Side chains at the interface of a minibinder and a CarD regulator

The starting design was a 64-residue minibinder that laid its fourth strand along a strand of its target, a CarD family transcriptional regulator from Eubacteriales. All structures and binding outcomes here were predicted by computer, and none was measured.

Target sequence: MNRNGFDIGEYVSYGINGMCNIEDIRPMQLSQSVEKMMYYILRPESNPKSTIFVPVNNQKLVSKMRELMTKDEINAMLVRMKDRTLEWEKDVRFRTESFHEILNNGVNQDLILMIRCLHRKRQELVQLGKKLPARDSNTLKTAERLVEEEFAHVLHIKCEEVSDYIRDVLDPSA

Starting binder: MYKILEMVELKDLNAFITDKGSLHVDIKPGADPKEVEKLVKALGLIALRRGLTFIVKQLEPEEQ

The backbones of binder F54 and V56 hydrogen-bonded to target F53 and T51, respectively, and both side chains rested on F53. Along the same strand, binder T53 hydrogen-bonded to target Y14, I55 lay against target I52, and K57 met target K49 and S50. From the binder's helix, L48 reached target L30, M37 and P55. In its loops, K20 touched target H100 and E60 formed a salt bridge with target K49. Each mutant was compared with its parent, the best design up to that point, and all mutations were in the binder.

The first mutant changed F to V at position 54 and I to W at position 55, and was predicted to bind far more weakly. In the parent, these strand residues lay against target F53 and I52, but the mutant could not be placed reliably. Losing an aromatic ring at one position or adding a bulky one at the next may have disturbed the strand pairing.

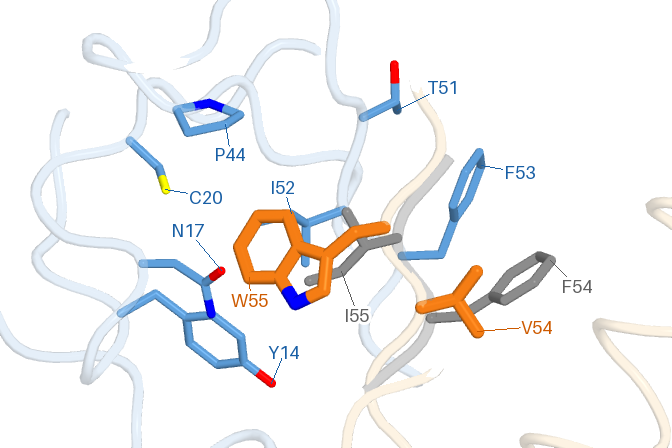
F to V at 54 and I to W at 55, overlaid on the parent's pose near target I52 and F53, with old side chains gray, new ones orange and target residues blue. Here and below, any dashes link polar atoms that lie close in one sampled model; the text follows the consensus of the predictions, so the two can differ.

Changing L to K at position 45 and K to T at position 57 weakened predicted binding. Helix residue L45 had only grazed the target, whereas K45 leaned on target V34. T57 kept the contacts with target K49 and S50 and added a hydrogen bond to S50, while binder E60 lost its salt bridge. A charge beside nonpolar valine may have been costly, though the shorter side chain at 57 could also have mattered.

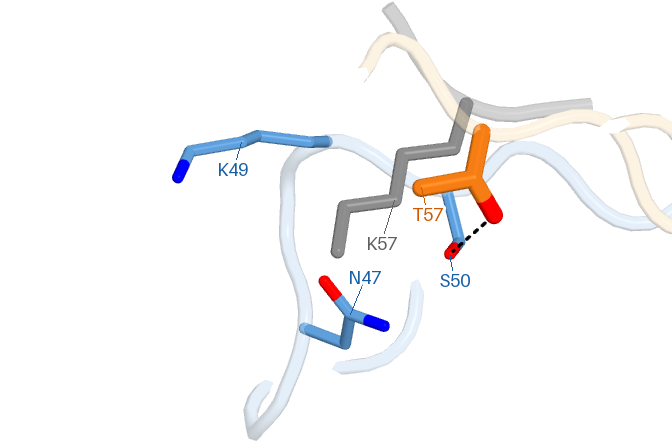
K to T at position 57, with target N47, K49 and S50.

With K to H at position 20 and G to V at position 51, the design was predicted to bind much more weakly. Both were loop positions, K20 against target H100 and G51 just within reach of target N58 and L61. No dependable pose remained to explain the result. Glycine allows backbone angles that valine resists, so strain just before the binding strand was one possibility.

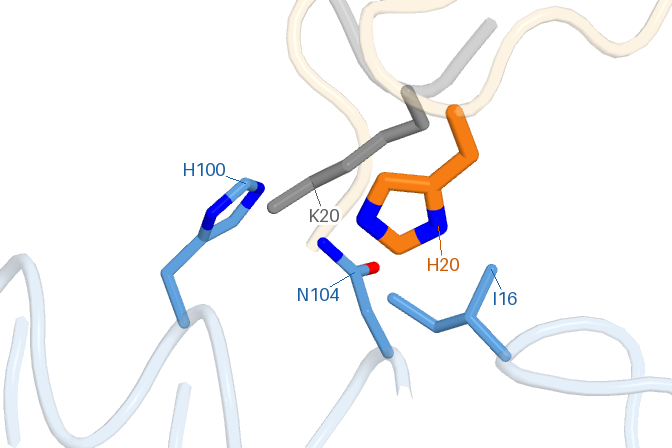
K to H at position 20, overlaid on the parent's pose beside target I16, H100 and N104.

A mutant carrying K to R at position 41 and L to K at position 48 was predicted to bind far more weakly, and its placement was uncertain. The first mutation kept the charge of a helix residue that scarcely met the target. The second put a charge where leucine had covered target L30, M37 and P55, a nonpolar patch, making it the likelier cause.

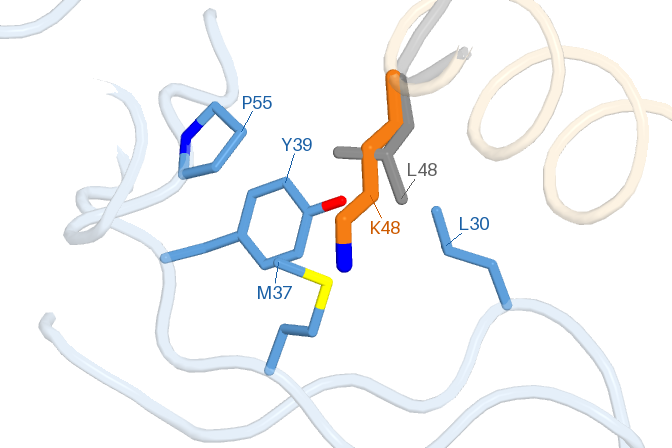
L to K at position 48, overlaid on the parent's pose among target L30, M37, Y39 and P55.

Next came M to D at position 1 and E to T at position 60, and this mutant was predicted to bind more tightly. M1 had brushed target T142, and D1 lightly touched both T142 and N138. In its loop, T60 stayed against target K49 without the salt bridge, which was apparently dispensable here. These contacts did not explain the gain. Both mutations were carried forward in the new parent.

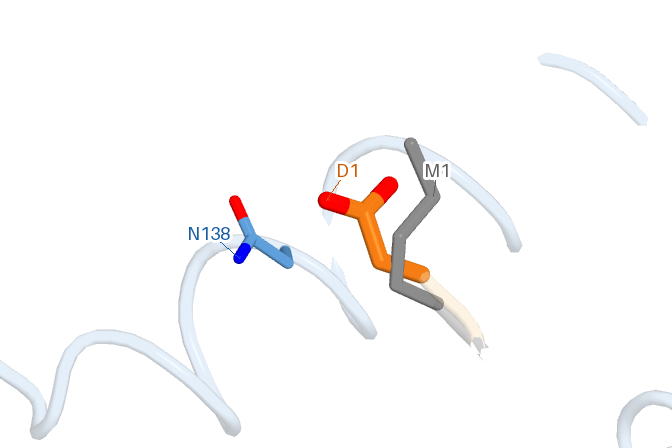
M to D at position 1, with target N138.

Replacing K with R at position 20 and I with W at position 55 made predicted binding much weaker. The parent's K20 lay on target I16 and H100, and its I55 on target I52, but the mutant had no trustworthy pose. Tryptophan at 55 had now accompanied a large loss twice, with different partners, suggesting that it was too bulky for the site.

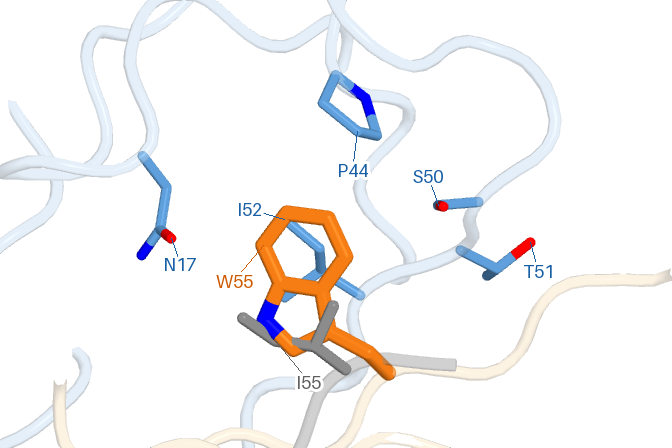
I to W at position 55, with target N17, P44 and I52.

The mutant with D to M at position 1 and T to I at position 53 was predicted to bind more weakly. The restored methionine contacted target I16 and T142 and made a backbone hydrogen bond to target H100, while binder K20 left I16. On the strand, I53 touched target Y14 and L61 but lacked the hydroxyl for threonine's hydrogen bond to Y14. That lost bond, or the loss of aspartate, may have outweighed the added contacts.

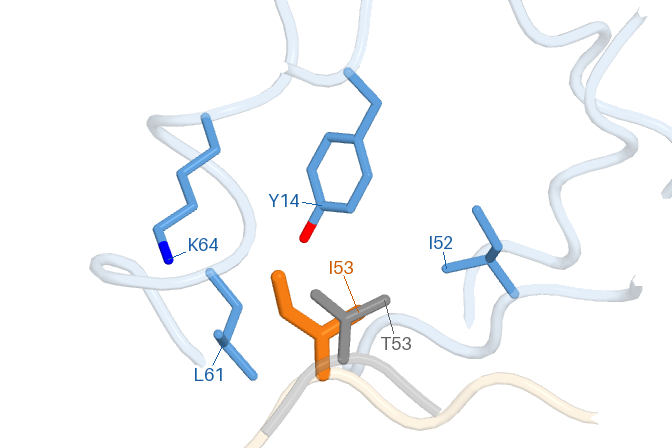
T to I at position 53, with target Y14, I52, L61 and K64.

Predicted binding also weakened with L to A at position 52 and V to A at position 56. Loop residue 52 only skimmed target L61 in either form. A56 kept its backbone hydrogen bond to target T51 but no longer reached target F53, suggesting that strand pairing needed the support of a side chain on that ring.

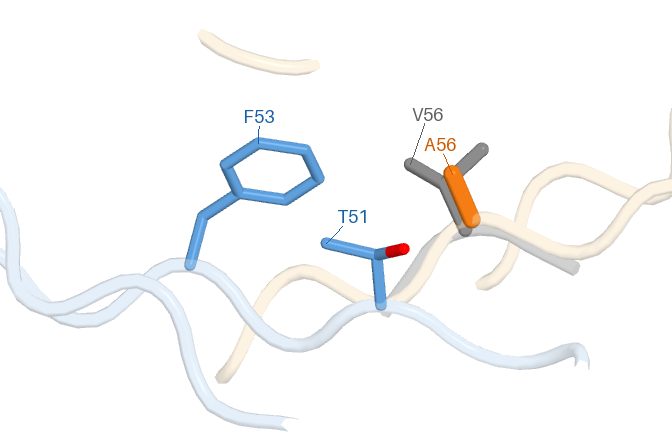
V to A at position 56, with target T51 and F53.

When V to Y at position 56 was paired with K to Q at position 57, the mutant was predicted to bind far more weakly. Y56 still met target T51 and F53, and Q57 added a hydrogen bond to target N47 while keeping the old contacts. Target K49 gained a salt bridge with binder E63 and lost touch with binder T60. The contacts gave no clear reason for so large a drop, although tyrosine may have fitted poorly in valine's space.

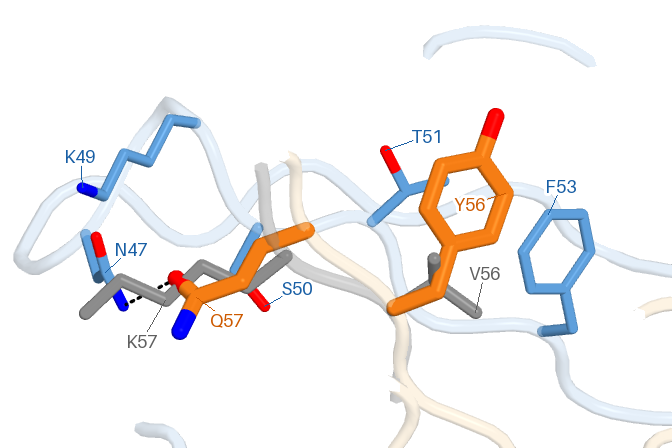
V to Y at 56 and K to Q at 57, with target N47, K49, S50, T51 and F53.

In the helix, K to G at position 41 and L to I at position 48 gave weaker predicted binding. K41 had rested on target L30 in this parent, and glycine hardly reached it. I48 kept target M37 but lost L30 and P55, though binder L45 now settled against L30. Isoleucine's earlier branching may have covered the patch less well, and glycine may have loosened the helix.

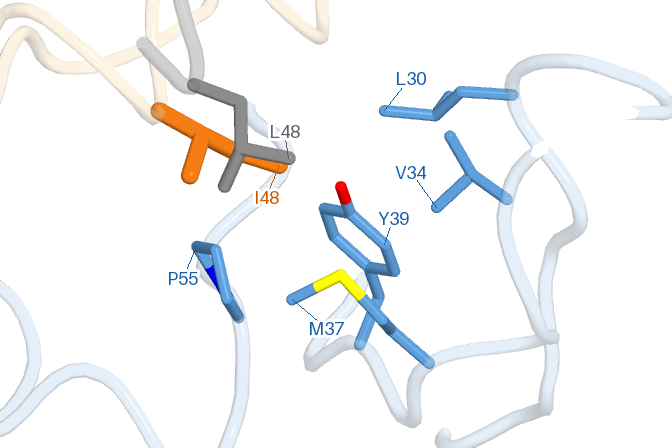
L to I at position 48, with target L30, M37 and P55.

The combination of F to N at position 54 and V to S at position 56 was predicted to bind much more weakly. No reliable complex emerged. Both original side chains had pressed against target F53, so exchanging them for small polar groups probably removed the nonpolar cover that supported the paired strands.

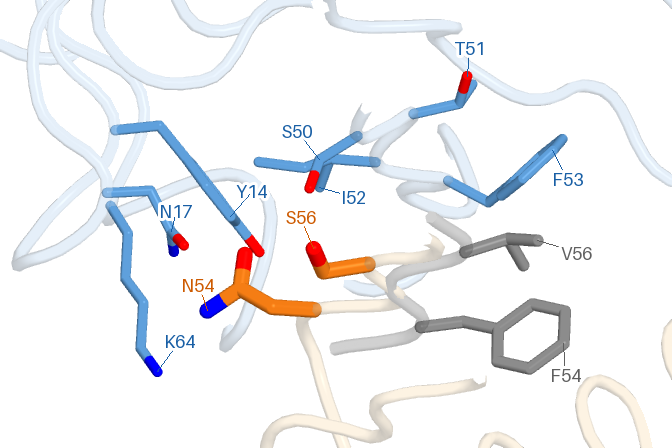
F to N at 54 and V to S at 56, overlaid on the parent's pose near target T51, I52 and F53.

Another mutant changed L to V at position 48 and I to H at position 55, and its predicted binding was far weaker. Its position on the target was unresolved. Valine may have been too short for the patch around target M37, and polar histidine a poor partner for target I52, but the effects could not be separated.

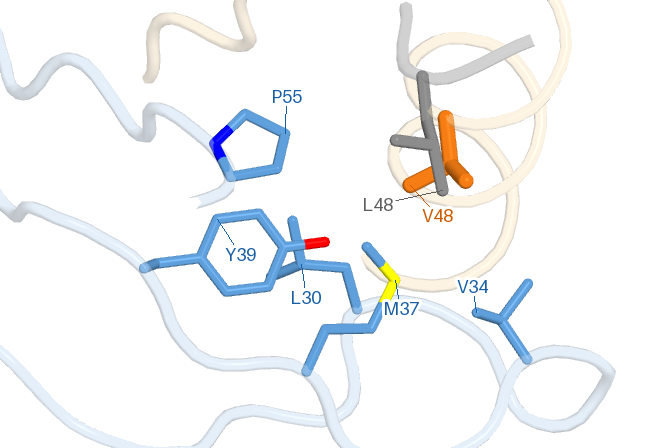
L to V at position 48, with target L30, M37 and P55.

With T to S at position 53 and F to M at position 54, the binder was predicted to bind more weakly. Serine preserved the hydrogen bond and contact with target Y14, and methionine preserved both the backbone pairing and the contact with target F53. Since the partners were unchanged, the loss may have reflected a looser fit, or the greater tendency of threonine and phenylalanine to form strands.

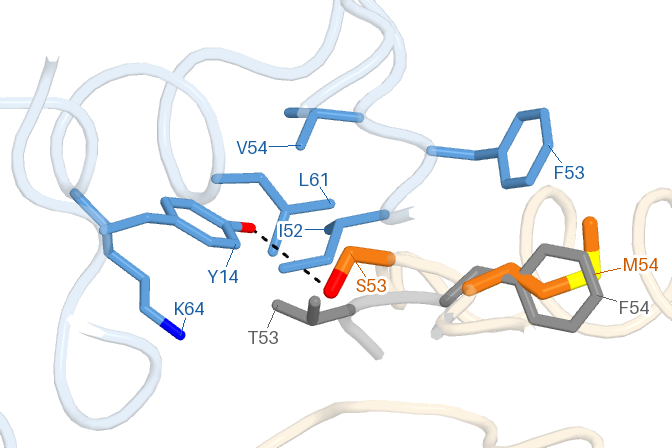
T to S at 53 and F to M at 54, with target Y14, I52 and F53.

Mutating L to S at position 52 and F to L at position 54 led to much weaker predicted binding. L52 had made only glancing contact with target L61, whereas F54 had sat against target F53, and the mutant found no convincing pose. Branched leucine may have replaced the flat ring less well than flexible methionine had, though serine in the preceding loop could have contributed.

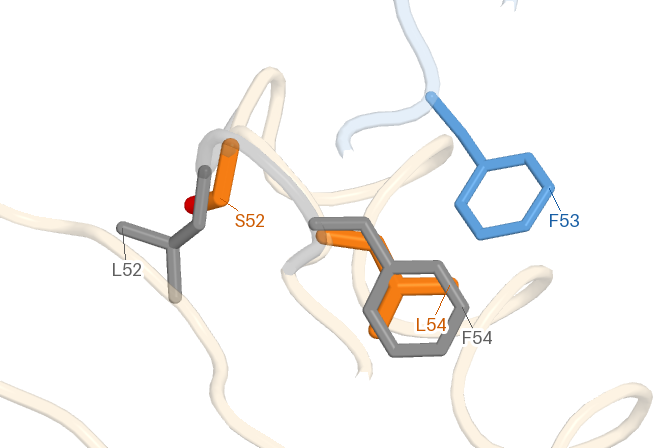
L to S at 52 and F to L at 54, with target F53.

A mutant with V to Q at position 56 and Q to Y at position 58 was predicted to bind far more weakly. Q56 retained the backbone bond to target T51 and the contact with target F53, residue 58 remained at the fringe of target K49, and binder L45 gained contact with target L30. These contacts left the drop unexplained, but a polar amide was plausibly a worse neighbor than valine for the aromatic ring.

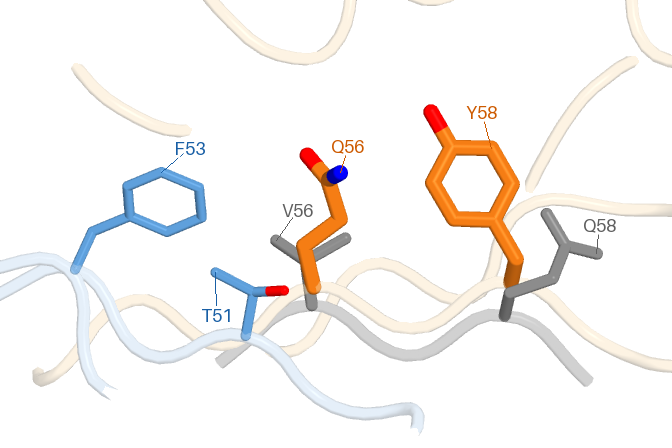
V to Q at 56 and Q to Y at 58, with target T51 and F53.

Changing K to E at position 3 and K to Y at position 20 gave a mutant predicted to bind more tightly. Loop residue K3 had no consistent partner, whereas E3 formed a salt bridge with target R135. Y20 kept lysine's contacts with target I16 and H100 and extended along the target helix to L103 and N104. Complementary charge, the ring's broad surface or both could have supplied the gain, and both mutations were kept.

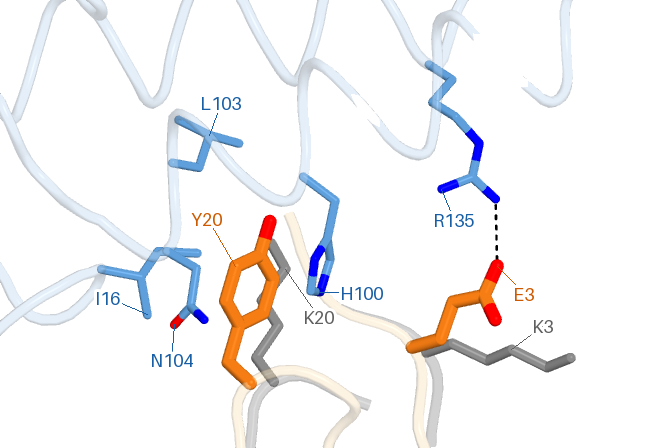
K to E at 3 and K to Y at 20, with target I16, H100, L103, N104 and R135.

That mutant was the best of the series and was predicted to bind far more tightly than the start, from which it differed by D1, E3, Y20 and T60. Its confidently modelled interface retained the original strand pairing and included hydrogen bonds from binder D1 to target T142 and from binder D19 to target H100.

Final binder: DYEILEMVELKDLNAFITDYGSLHVDIKPGADPKEVEKLVKALGLIALRRGLTFIVKQLTPEEQ

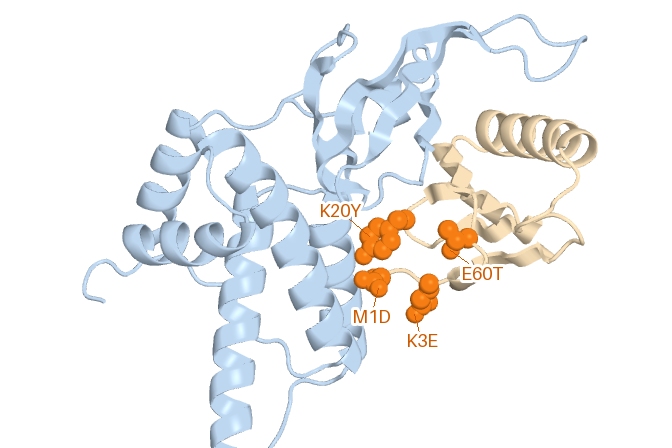
The final complex, with the target pale blue, the binder pale orange and the side chains that differ from the start as orange spheres.

Taken together, the predictions favored a binder strand paired with target T51 and F53, carrying aromatic F at 54, moderately sized nonpolar I at 55 and compact V at 56. On either side, they favored T at 53 to hydrogen-bond with target Y14 and K at 57 against target K49 and S50. In the helix, L at 48 best suited the nonpolar patch around target M37 and P55. Because mutations came in pairs, each single-position preference remained an inference.

The predicted gains lay in the binder's loops: D at 1 together with T at 60, and an acidic residue at 3 facing target R135 together with Y at 20 against the helix bearing target H100. The predictions argued against charge, shortening or altered branching at 48, loss of the ring at 54, tryptophan or histidine at 55, and smaller, bulkier or polar replacements at 56.